# Side-chain changes in a minibinder for a putative pre-16S rRNA nuclease

The target was a putative pre-16S rRNA nuclease from Acidobacteriota, or possibly one domain of it. Its site combined an exposed strand and adjoining loop with a helical surface, where leucines lay among charged side chains.

Target sequence: MRALGIDFGERRIGVAISDPEGSYALPSESLVRTDDASALAAIAAIAQRENIAWIVVGEPLRSDGSAGPPAVRARRFAARLAAASGLPVETIDETLTSREADHRLREAGVPPARRKERRDALAAQLLLQEALDRHRSRPA

Starting design, a helical minibinder of 66 residues: SDERYARVLRNLFERSYRNLMGDDDSDEAFEAVARYVRRTLEDYGSRRDLRIFRRVLRELRRERRQ

Co-folded model of the target and the binder:
Amino acid sequence: MRALGIDFGERRIGVAISDPEGSYALPSESLVRTDDASALAAIAAIAQRENIAWIVVGEPLRSDGSAGPPAVRARRFAARLAAASGLPVETIDETLTSREADHRLREAGVPPARRKERRDALAAQLLLQEALDRHRSRPA
Amino acid sequence: SDERYARVLRNLFERSYRNLMGDDDSDEAFEAVARYVRRTLEDYGSRRDLRIFRRVLRELRRERRQ
Repeated sequence: MRALGIDFGERRIGVAISDPEGSYALPSESLVRTDDASALAAIAAIAQRENIAWIVVGEPLRSDGSAGPPAVRARRFAARLAAASGLPVETIDETLTSREADHRLREAGVPPARRKERRDALAAQLLLQEALDRHRSRPA
Repeated sequence: SDERYARVLRNLFERSYRNLMGDDDSDEAFEAVARYVRRTLEDYGSRRDLRIFRRVLRELRRERRQ
């Protein structure tokens, strides 16, 4: 079943989508966040168009695991997205995936200029991939 | 089937390429994307997926040489 991953950032939102079987996350696009209503509508439209079955939203926890204002905003956005899309929406700790995205881009040899502009979509890919892996490991 | 997974992995490569490198058609860009996708398969895939990806890369490289 196809899934959608959301990296909820301050100015930009990273979007990733899975293959139809939910095996691998694919980077998709980056949205400019002008306001939450527009972002919710854009994501709900993608979910409808791509026949998405469930959504995961990254929540940027503090280093000690506590939820600060950005994590609270991400949780609130996830709840509103569930209402707007009618789909199951879950959250996942994105702190490690954001750092890992930077590492993977450097390791692969992606030029610095492209790393900055692509980071959000790839962070979304990594958090979605982690969520897909967790779903495959869950008991039926 | 291997053929279904080959199509999935090819799509993963092509979409990653478009996202990471855009219109850059250099060999350097190709190999960067290959390394990126391989790392994803190492972390989340199986030995079977890595084997299938090696086949996919051979096909893609052949296509690039024309």

Structures and binding changes were computed for each variant, not measured. Every round mutated the reference, meaning the best binder so far, and its mutations were kept only if the variant became the new reference.

## The first and third helices

Round 1 changed R to W at position 15 and D to I at position 49. Under these mutations, predicted binding was far worse. In the first helix, R15 had rested against target L26, while D49 in the third had hydrogen-bonded to target Y24. Isoleucine could not supply that bond, but the variant had no reliable placement from which to read new contacts.

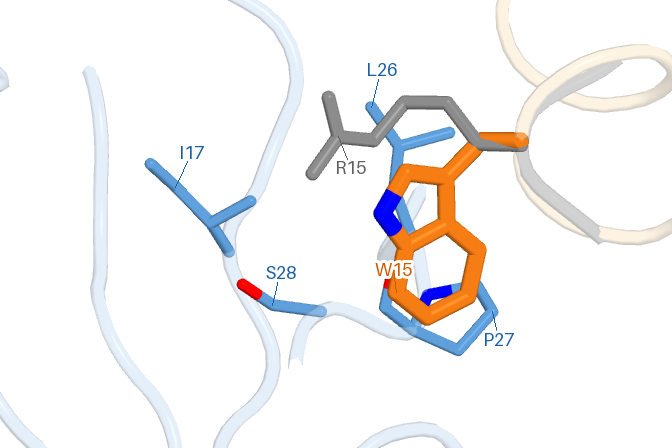
R to W at position 15, overlaid on the earlier pose, with the old side chain gray, the new one orange, and target I17, L26, P27 and S28 blue. The close-ups each come from a single predicted structure, whose polar contacts are dashed; the text counts only contacts that most of the models share.

Round 2 changed R to I at position 15 and L to I at position 20. The variant's modelled grip was tighter than before, and it became the reference. I15 reached target P27 as well as L26, and I20 added target L105 and V110 to the existing L122 contact. Either isoleucine may have helped by fitting these nonpolar patches more closely.

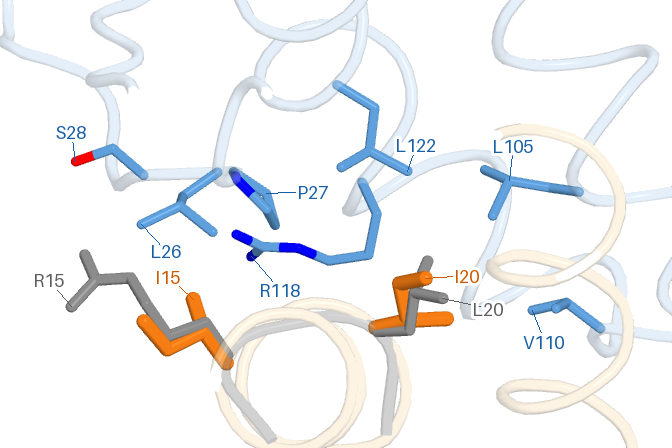
R to I at position 15 and L to I at position 20, with target L26, P27, L105, V110 and L122.

Round 3 changed D to W at position 24 and D to Y at position 49. The computed grip loosened sharply, leaving no dependable arrangement. Binder D24, in a loop, had only grazed target R114, whereas D49 had bonded to target Y24. Lost charge or added aromatic bulk could have been responsible.

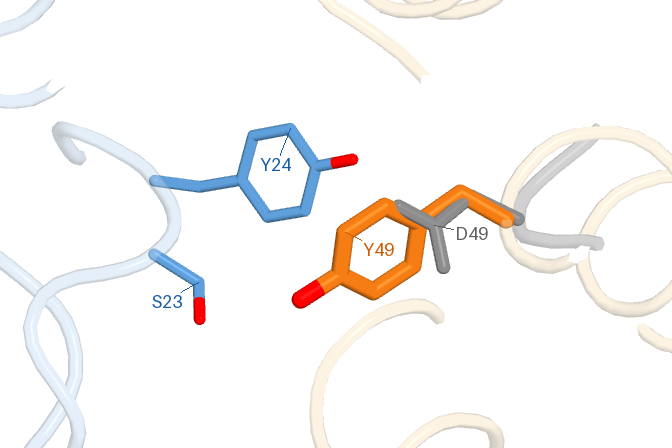
D to Y at position 49, overlaid on the earlier pose beside target S23 and Y24.

Round 4 changed I to L at position 20 and M to F at position 21. Against the reference, the variant lost heavily on predicted affinity, and its placement was uncertain. Restoring leucine may have given up the contacts with target L105 and V110. M21 had bonded to target R114 through the backbone, which a rigid ring might have displaced.

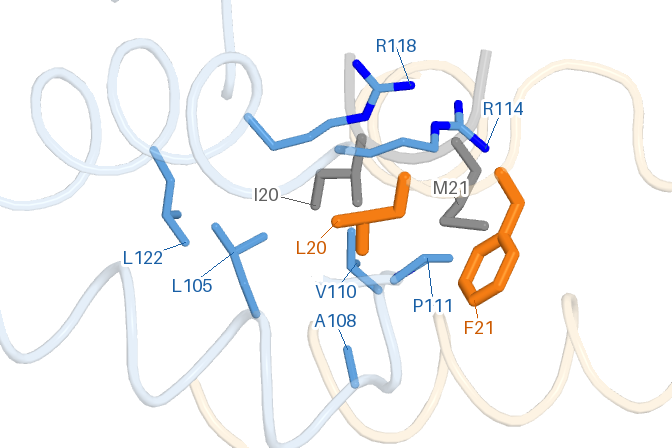
I to L at position 20 and M to F at position 21, with target L105, V110, R114 and L122.

## The second helix and the amino-terminal end

Round 5 changed D to E at position 43 and Y to R at position 44. With this pair, binding was expected to be much worse, and no clear complex emerged. D43 had formed a salt bridge with target R104. Y44 had lain against target Q129 and D133 and hydrogen-bonded to E130. Glutamate preserved the charge, so the missing ring seemed the likelier cause.

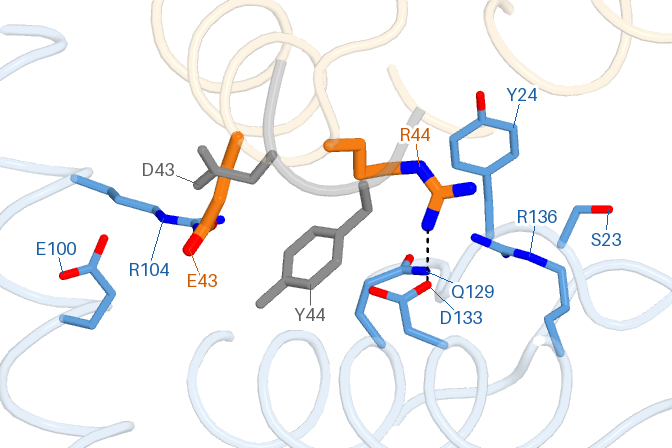
D to E at position 43 and Y to R at position 44, with target R104, Q129, D133 and R136.

Round 6 changed I to R at position 20 and Y to R at position 44. The predicted grip was far looser than before, with no trustworthy geometry. Besides removing the tyrosine ring, the pair put a charge where I20 had met target L105, V110 and L122. Burying charge among hydrocarbon side chains is usually costly.

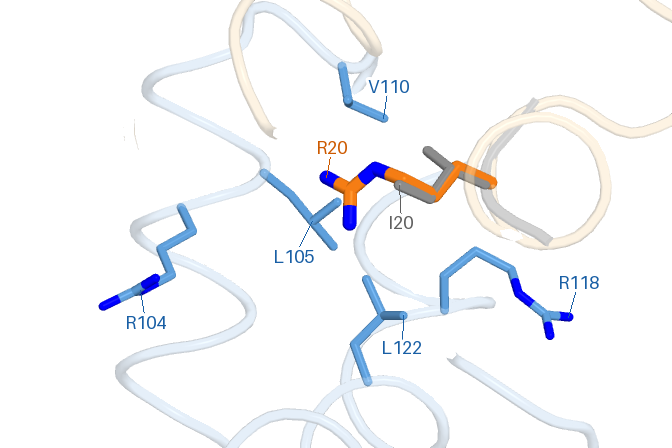
I to R at position 20, overlaid on the earlier pose among target L105, V110, R118 and L122.

Round 7 changed A to F at position 32 and D to I at position 49. The modelled grip loosened greatly, and the binder could not be placed reliably. A32 had lightly brushed target A108, G109 and V110, perhaps leaving too little room for a ring. The removal of D49 and its bond to target Y24 offered another explanation.

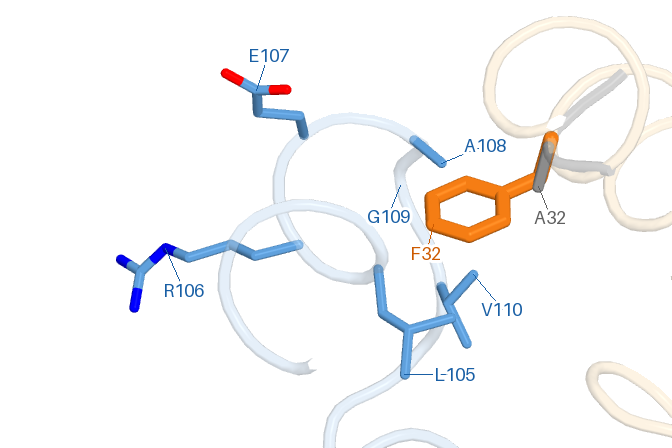
A to F at position 32, overlaid on the earlier pose near target A108, G109 and V110.

Round 8 changed R to Y at position 4 and L to E at position 9. The variant fell far behind the reference on computed affinity and had no settled orientation. R4 had scarcely reached target E21, but L9 had packed against target Y24. Glutamate probably suited that ring poorly, especially near the target's acidic D19 and E21.

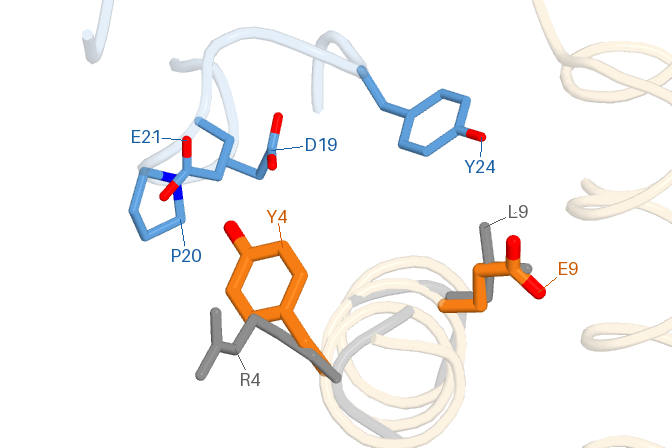
R to Y at position 4 and L to E at position 9, with target D19, E21 and Y24.

Round 9 changed Y to E at position 5 and R to D at position 35. Under these mutations, predicted binding was far worse, and the new contacts were unresolved. Y5 had made no lasting contact, whereas R35 had hydrogen-bonded to the backbone of target A108. Aspartate, short and normally unable to donate such a bond, was a plausible culprit.

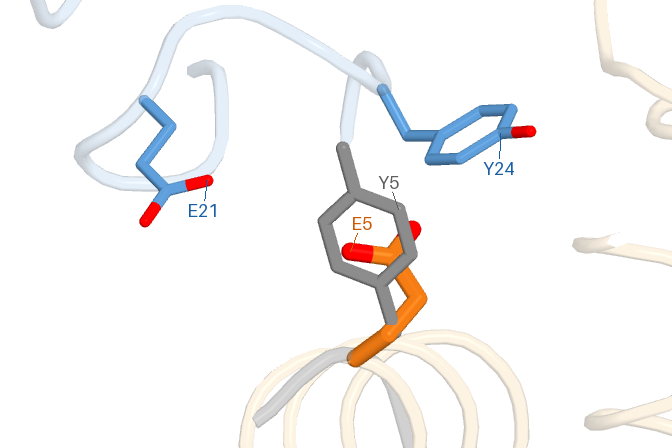
Y to E at position 5, overlaid on the earlier pose with target E21 and Y24.

Round 10 changed I to L at position 20 and Y to R at position 44. The expected grip was much looser than before, without a convincing complex. The starting design had accommodated L20, so suspicion again fell on losing the Y44 ring beside target Q129, although that mutation was not tested alone.

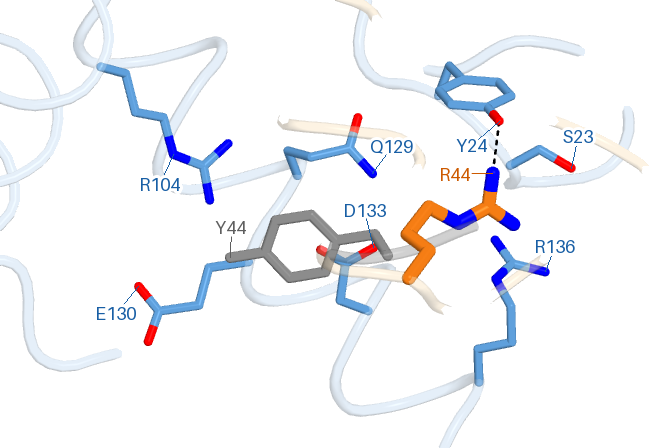
Y to R at position 44, with target Q129, E130, D133 and R136.

Round 11 changed R to H at position 39 and L to K at position 41. The computed grip slackened severely, leaving the binder's position in doubt. R39 had formed salt bridges with target E100 and E107, which a shorter, mostly neutral histidine would struggle to maintain. Lysine also introduced charge where L41 had leaned on target Y24.

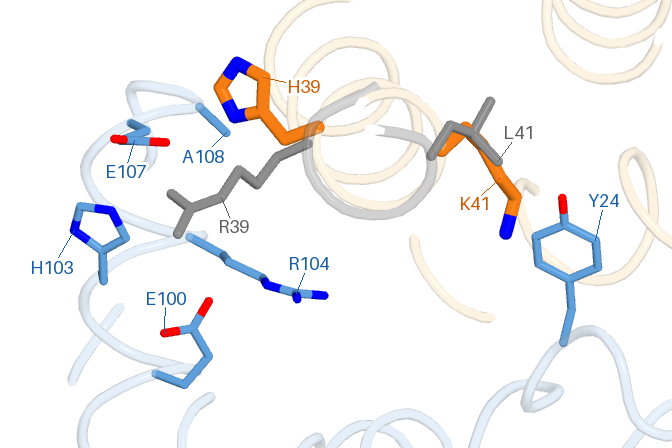
R to H at position 39 and L to K at position 41, with target Y24, E100, R104 and E107.

## The first helix along the target strand

Round 12 changed L to F at position 12 and M to Q at position 21. Against the reference, the variant lost by a wide margin on predicted affinity and lacked a reliable placement. L12 had nestled against target Y24 and L26, where phenylalanine may have been too large. Glutamine could in principle have kept the backbone bond to target R114, so its role was unclear.

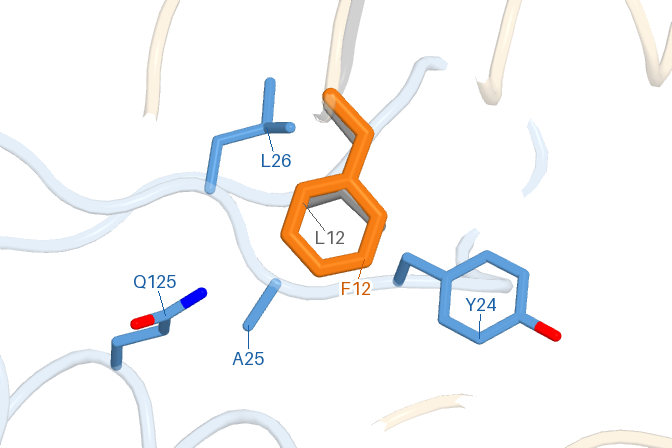
L to F at position 12, overlaid on the earlier pose beside target Y24, A25 and L26.

Round 13 changed N to Y at position 19 and D to V at position 49. With these mutations, modelled binding was far worse. Y19 packed against target P27, R118, A121 and L122 but gave up asparagine's side-chain hydrogen bonds to target R118 and the S28 backbone. Neighbouring I20 lost contact with target L122, suggesting crowding by the ring. V49 made no hydrogen bond to target Y24 and hardly touched it.

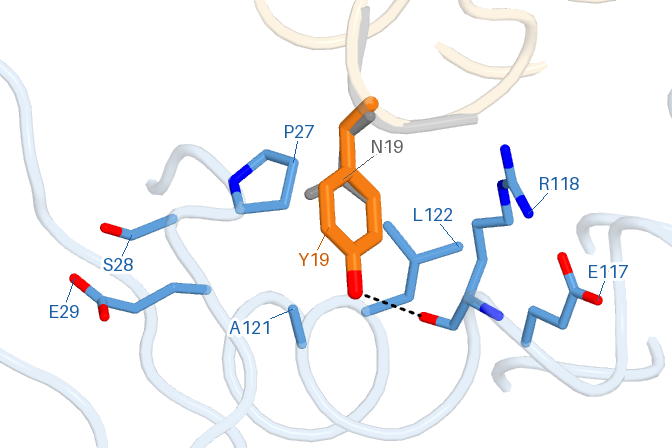
N to Y at position 19, with target P27, S28, R118, A121 and L122.

Round 14 changed Y to I at position 5 and N to I at position 19. The predicted grip was far tighter than before, and both mutations entered the reference. I19 also gave up the side-chain hydrogen bonds, but it kept the backbone bond to target R118 and lay along target P27, S28 and E29. Compact nonpolar packing apparently outweighed those bonds. Position 5 had no steady contact before or after, though an indirect contribution remained possible.

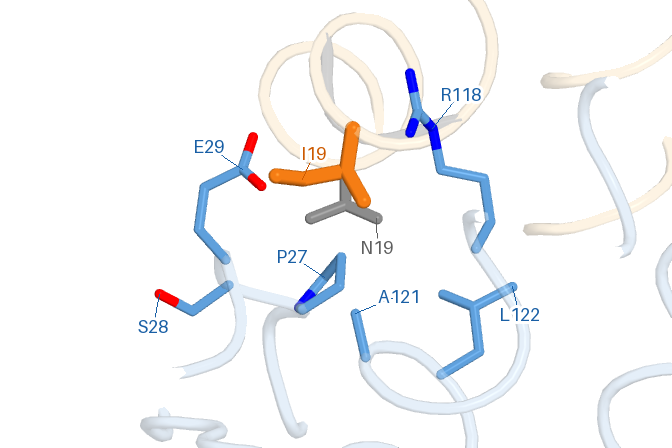
N to I at position 19, with target P27, S28, E29 and R118.

Round 15 changed L to N at position 12 and G to Y at position 22. The computed grip loosened drastically, and no firm arrangement was found. Polar asparagine probably replaced leucine poorly against target Y24 and L26. G22 had only skimmed target R114, but its flexibility may have mattered to the binder's loop.

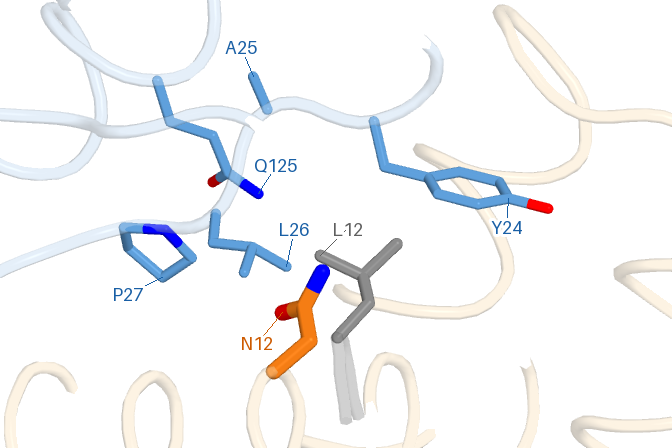
L to N at position 12, with target Y24, L26 and P27.

## The target's tyrosine loop and helical face

Round 16 changed A to F at position 32 and D to M at position 49. The variant trailed the reference badly on expected affinity, and its contacts could not be established. As in round 7, added bulk near target A108 to V110 coincided with loss of the hydrogen-bond partner for target Y24, so the effects could not be separated.

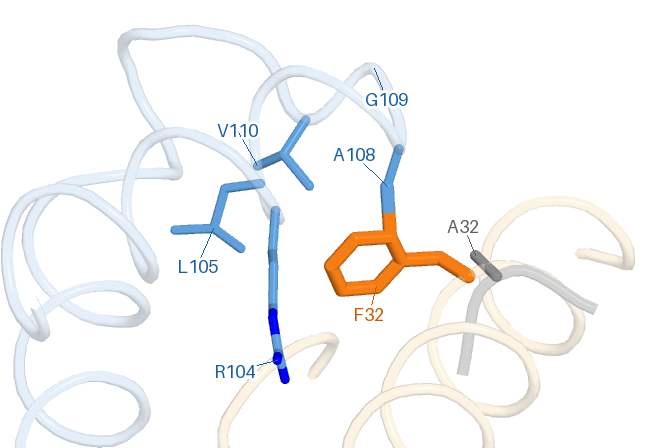
A to F at position 32, with target L105, A108, G109 and V110.

Round 17 changed S to A at position 16 and R to K at position 39. Under this pair, predicted binding was much worse. Position 16 stayed in marginal contact with target P27. K39 still lay against target R104 but lost the salt bridges to target E100 and E107. Positive charge alone seemed insufficient without arginine's reach and broad hydrogen-bonding head.

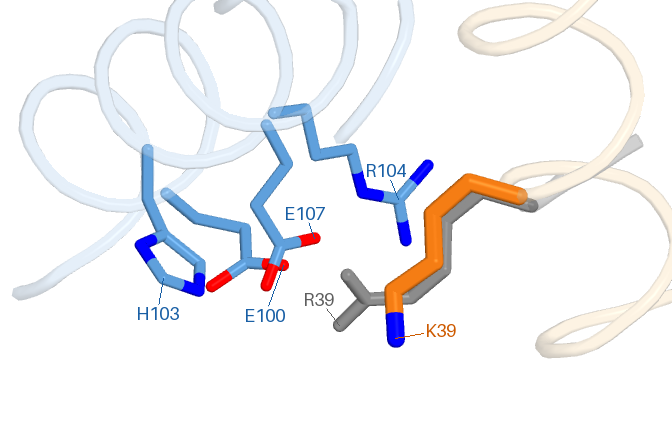
R to K at position 39, with target E100, R104 and E107.

Round 18 changed V to L at position 8 and L to Y at position 9. The modelled grip was far looser than before. L8 kept its contact with target D19 and added target Y24, which Y9 also touched. However, binder L12 and T40 both lost that tyrosine, suggesting that the larger side chains disturbed the packing around it.

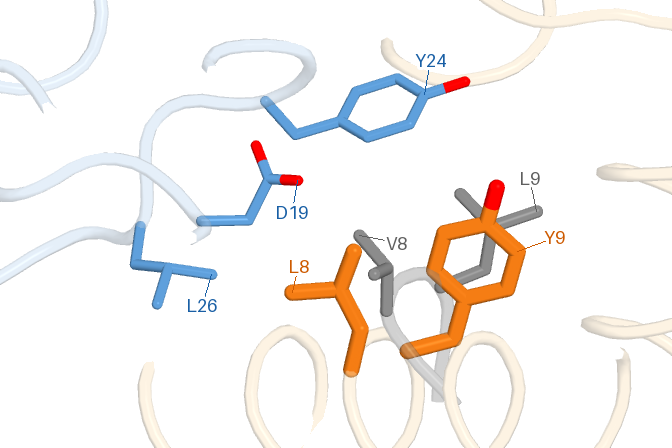
V to L at position 8 and L to Y at position 9, with target D19, Y24 and L26.

Round 19 changed I to R at position 15 and T to F at position 40. The variant won on predicted affinity and replaced the reference. Where T40 had touched target Y24, F40 spread across target Q125, L126 and Q129. The restored R15 kept target L26 but gave up P27, and binder R4 gained a salt bridge with target D19. The ring's broad packing plausibly outweighed contacts lost elsewhere, though neither mutation was isolated.

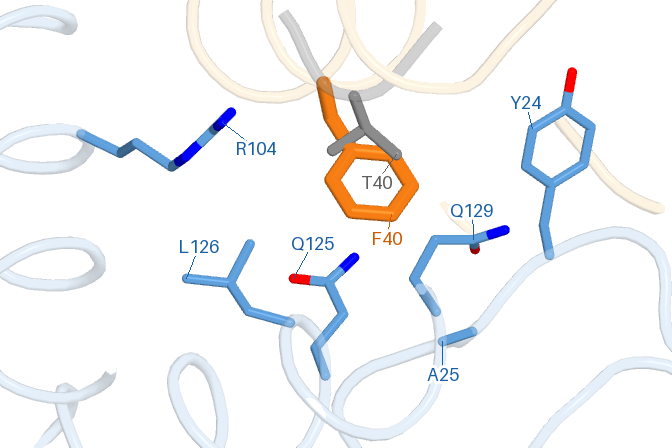
T to F at position 40, with target Y24, Q125, L126 and Q129.

## The interface as a whole

The round 19 variant was the overall best and was predicted to bind far better than the start. It carried Y to I at position 5, N to I at position 19, L to I at position 20 and T to F at position 40.

Final sequence: SDERIARVLRNLFERSYRIIMGDDDSDEAFEAVARYVRRFLEDYGSRRDLRIFRRVLRELRRERRQ

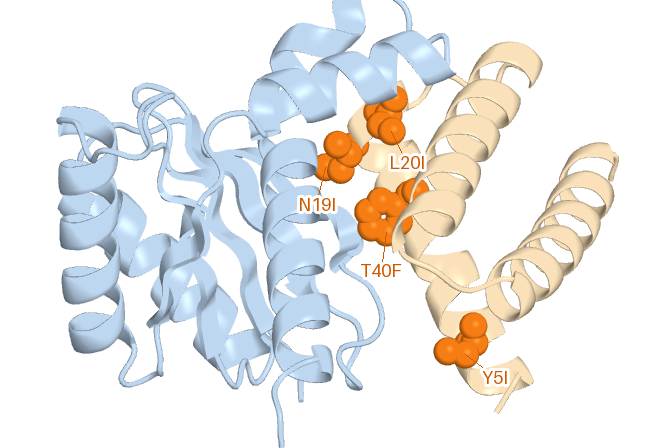
The final complex, with the target pale blue, the binder pale orange and side chains that differ from the start as orange spheres.

Because mutations came in pairs, preferences at single positions remained inferences. The predictions favored isoleucine at binder position 19, along the target strand, and at position 20, among target L105, V110 and L122, together with phenylalanine at position 40 against the target helix bearing L126. They also favored keeping aliphatic V8, L9, L12 and L41 around target Y24 and L26. Position 15 accepted arginine or isoleucine.

Around this nonpolar core, the predictions favored retaining binder R35 for the target A108 backbone, R39 for target E107, D43 for target R104, Y44 against target Q129 and D49 for target Y24. They disfavored variants that put charged or polar groups into the aliphatic contacts, placed rings at positions 9, 12, 15, 19, 21 or 32, or replaced R39, Y44 or D49.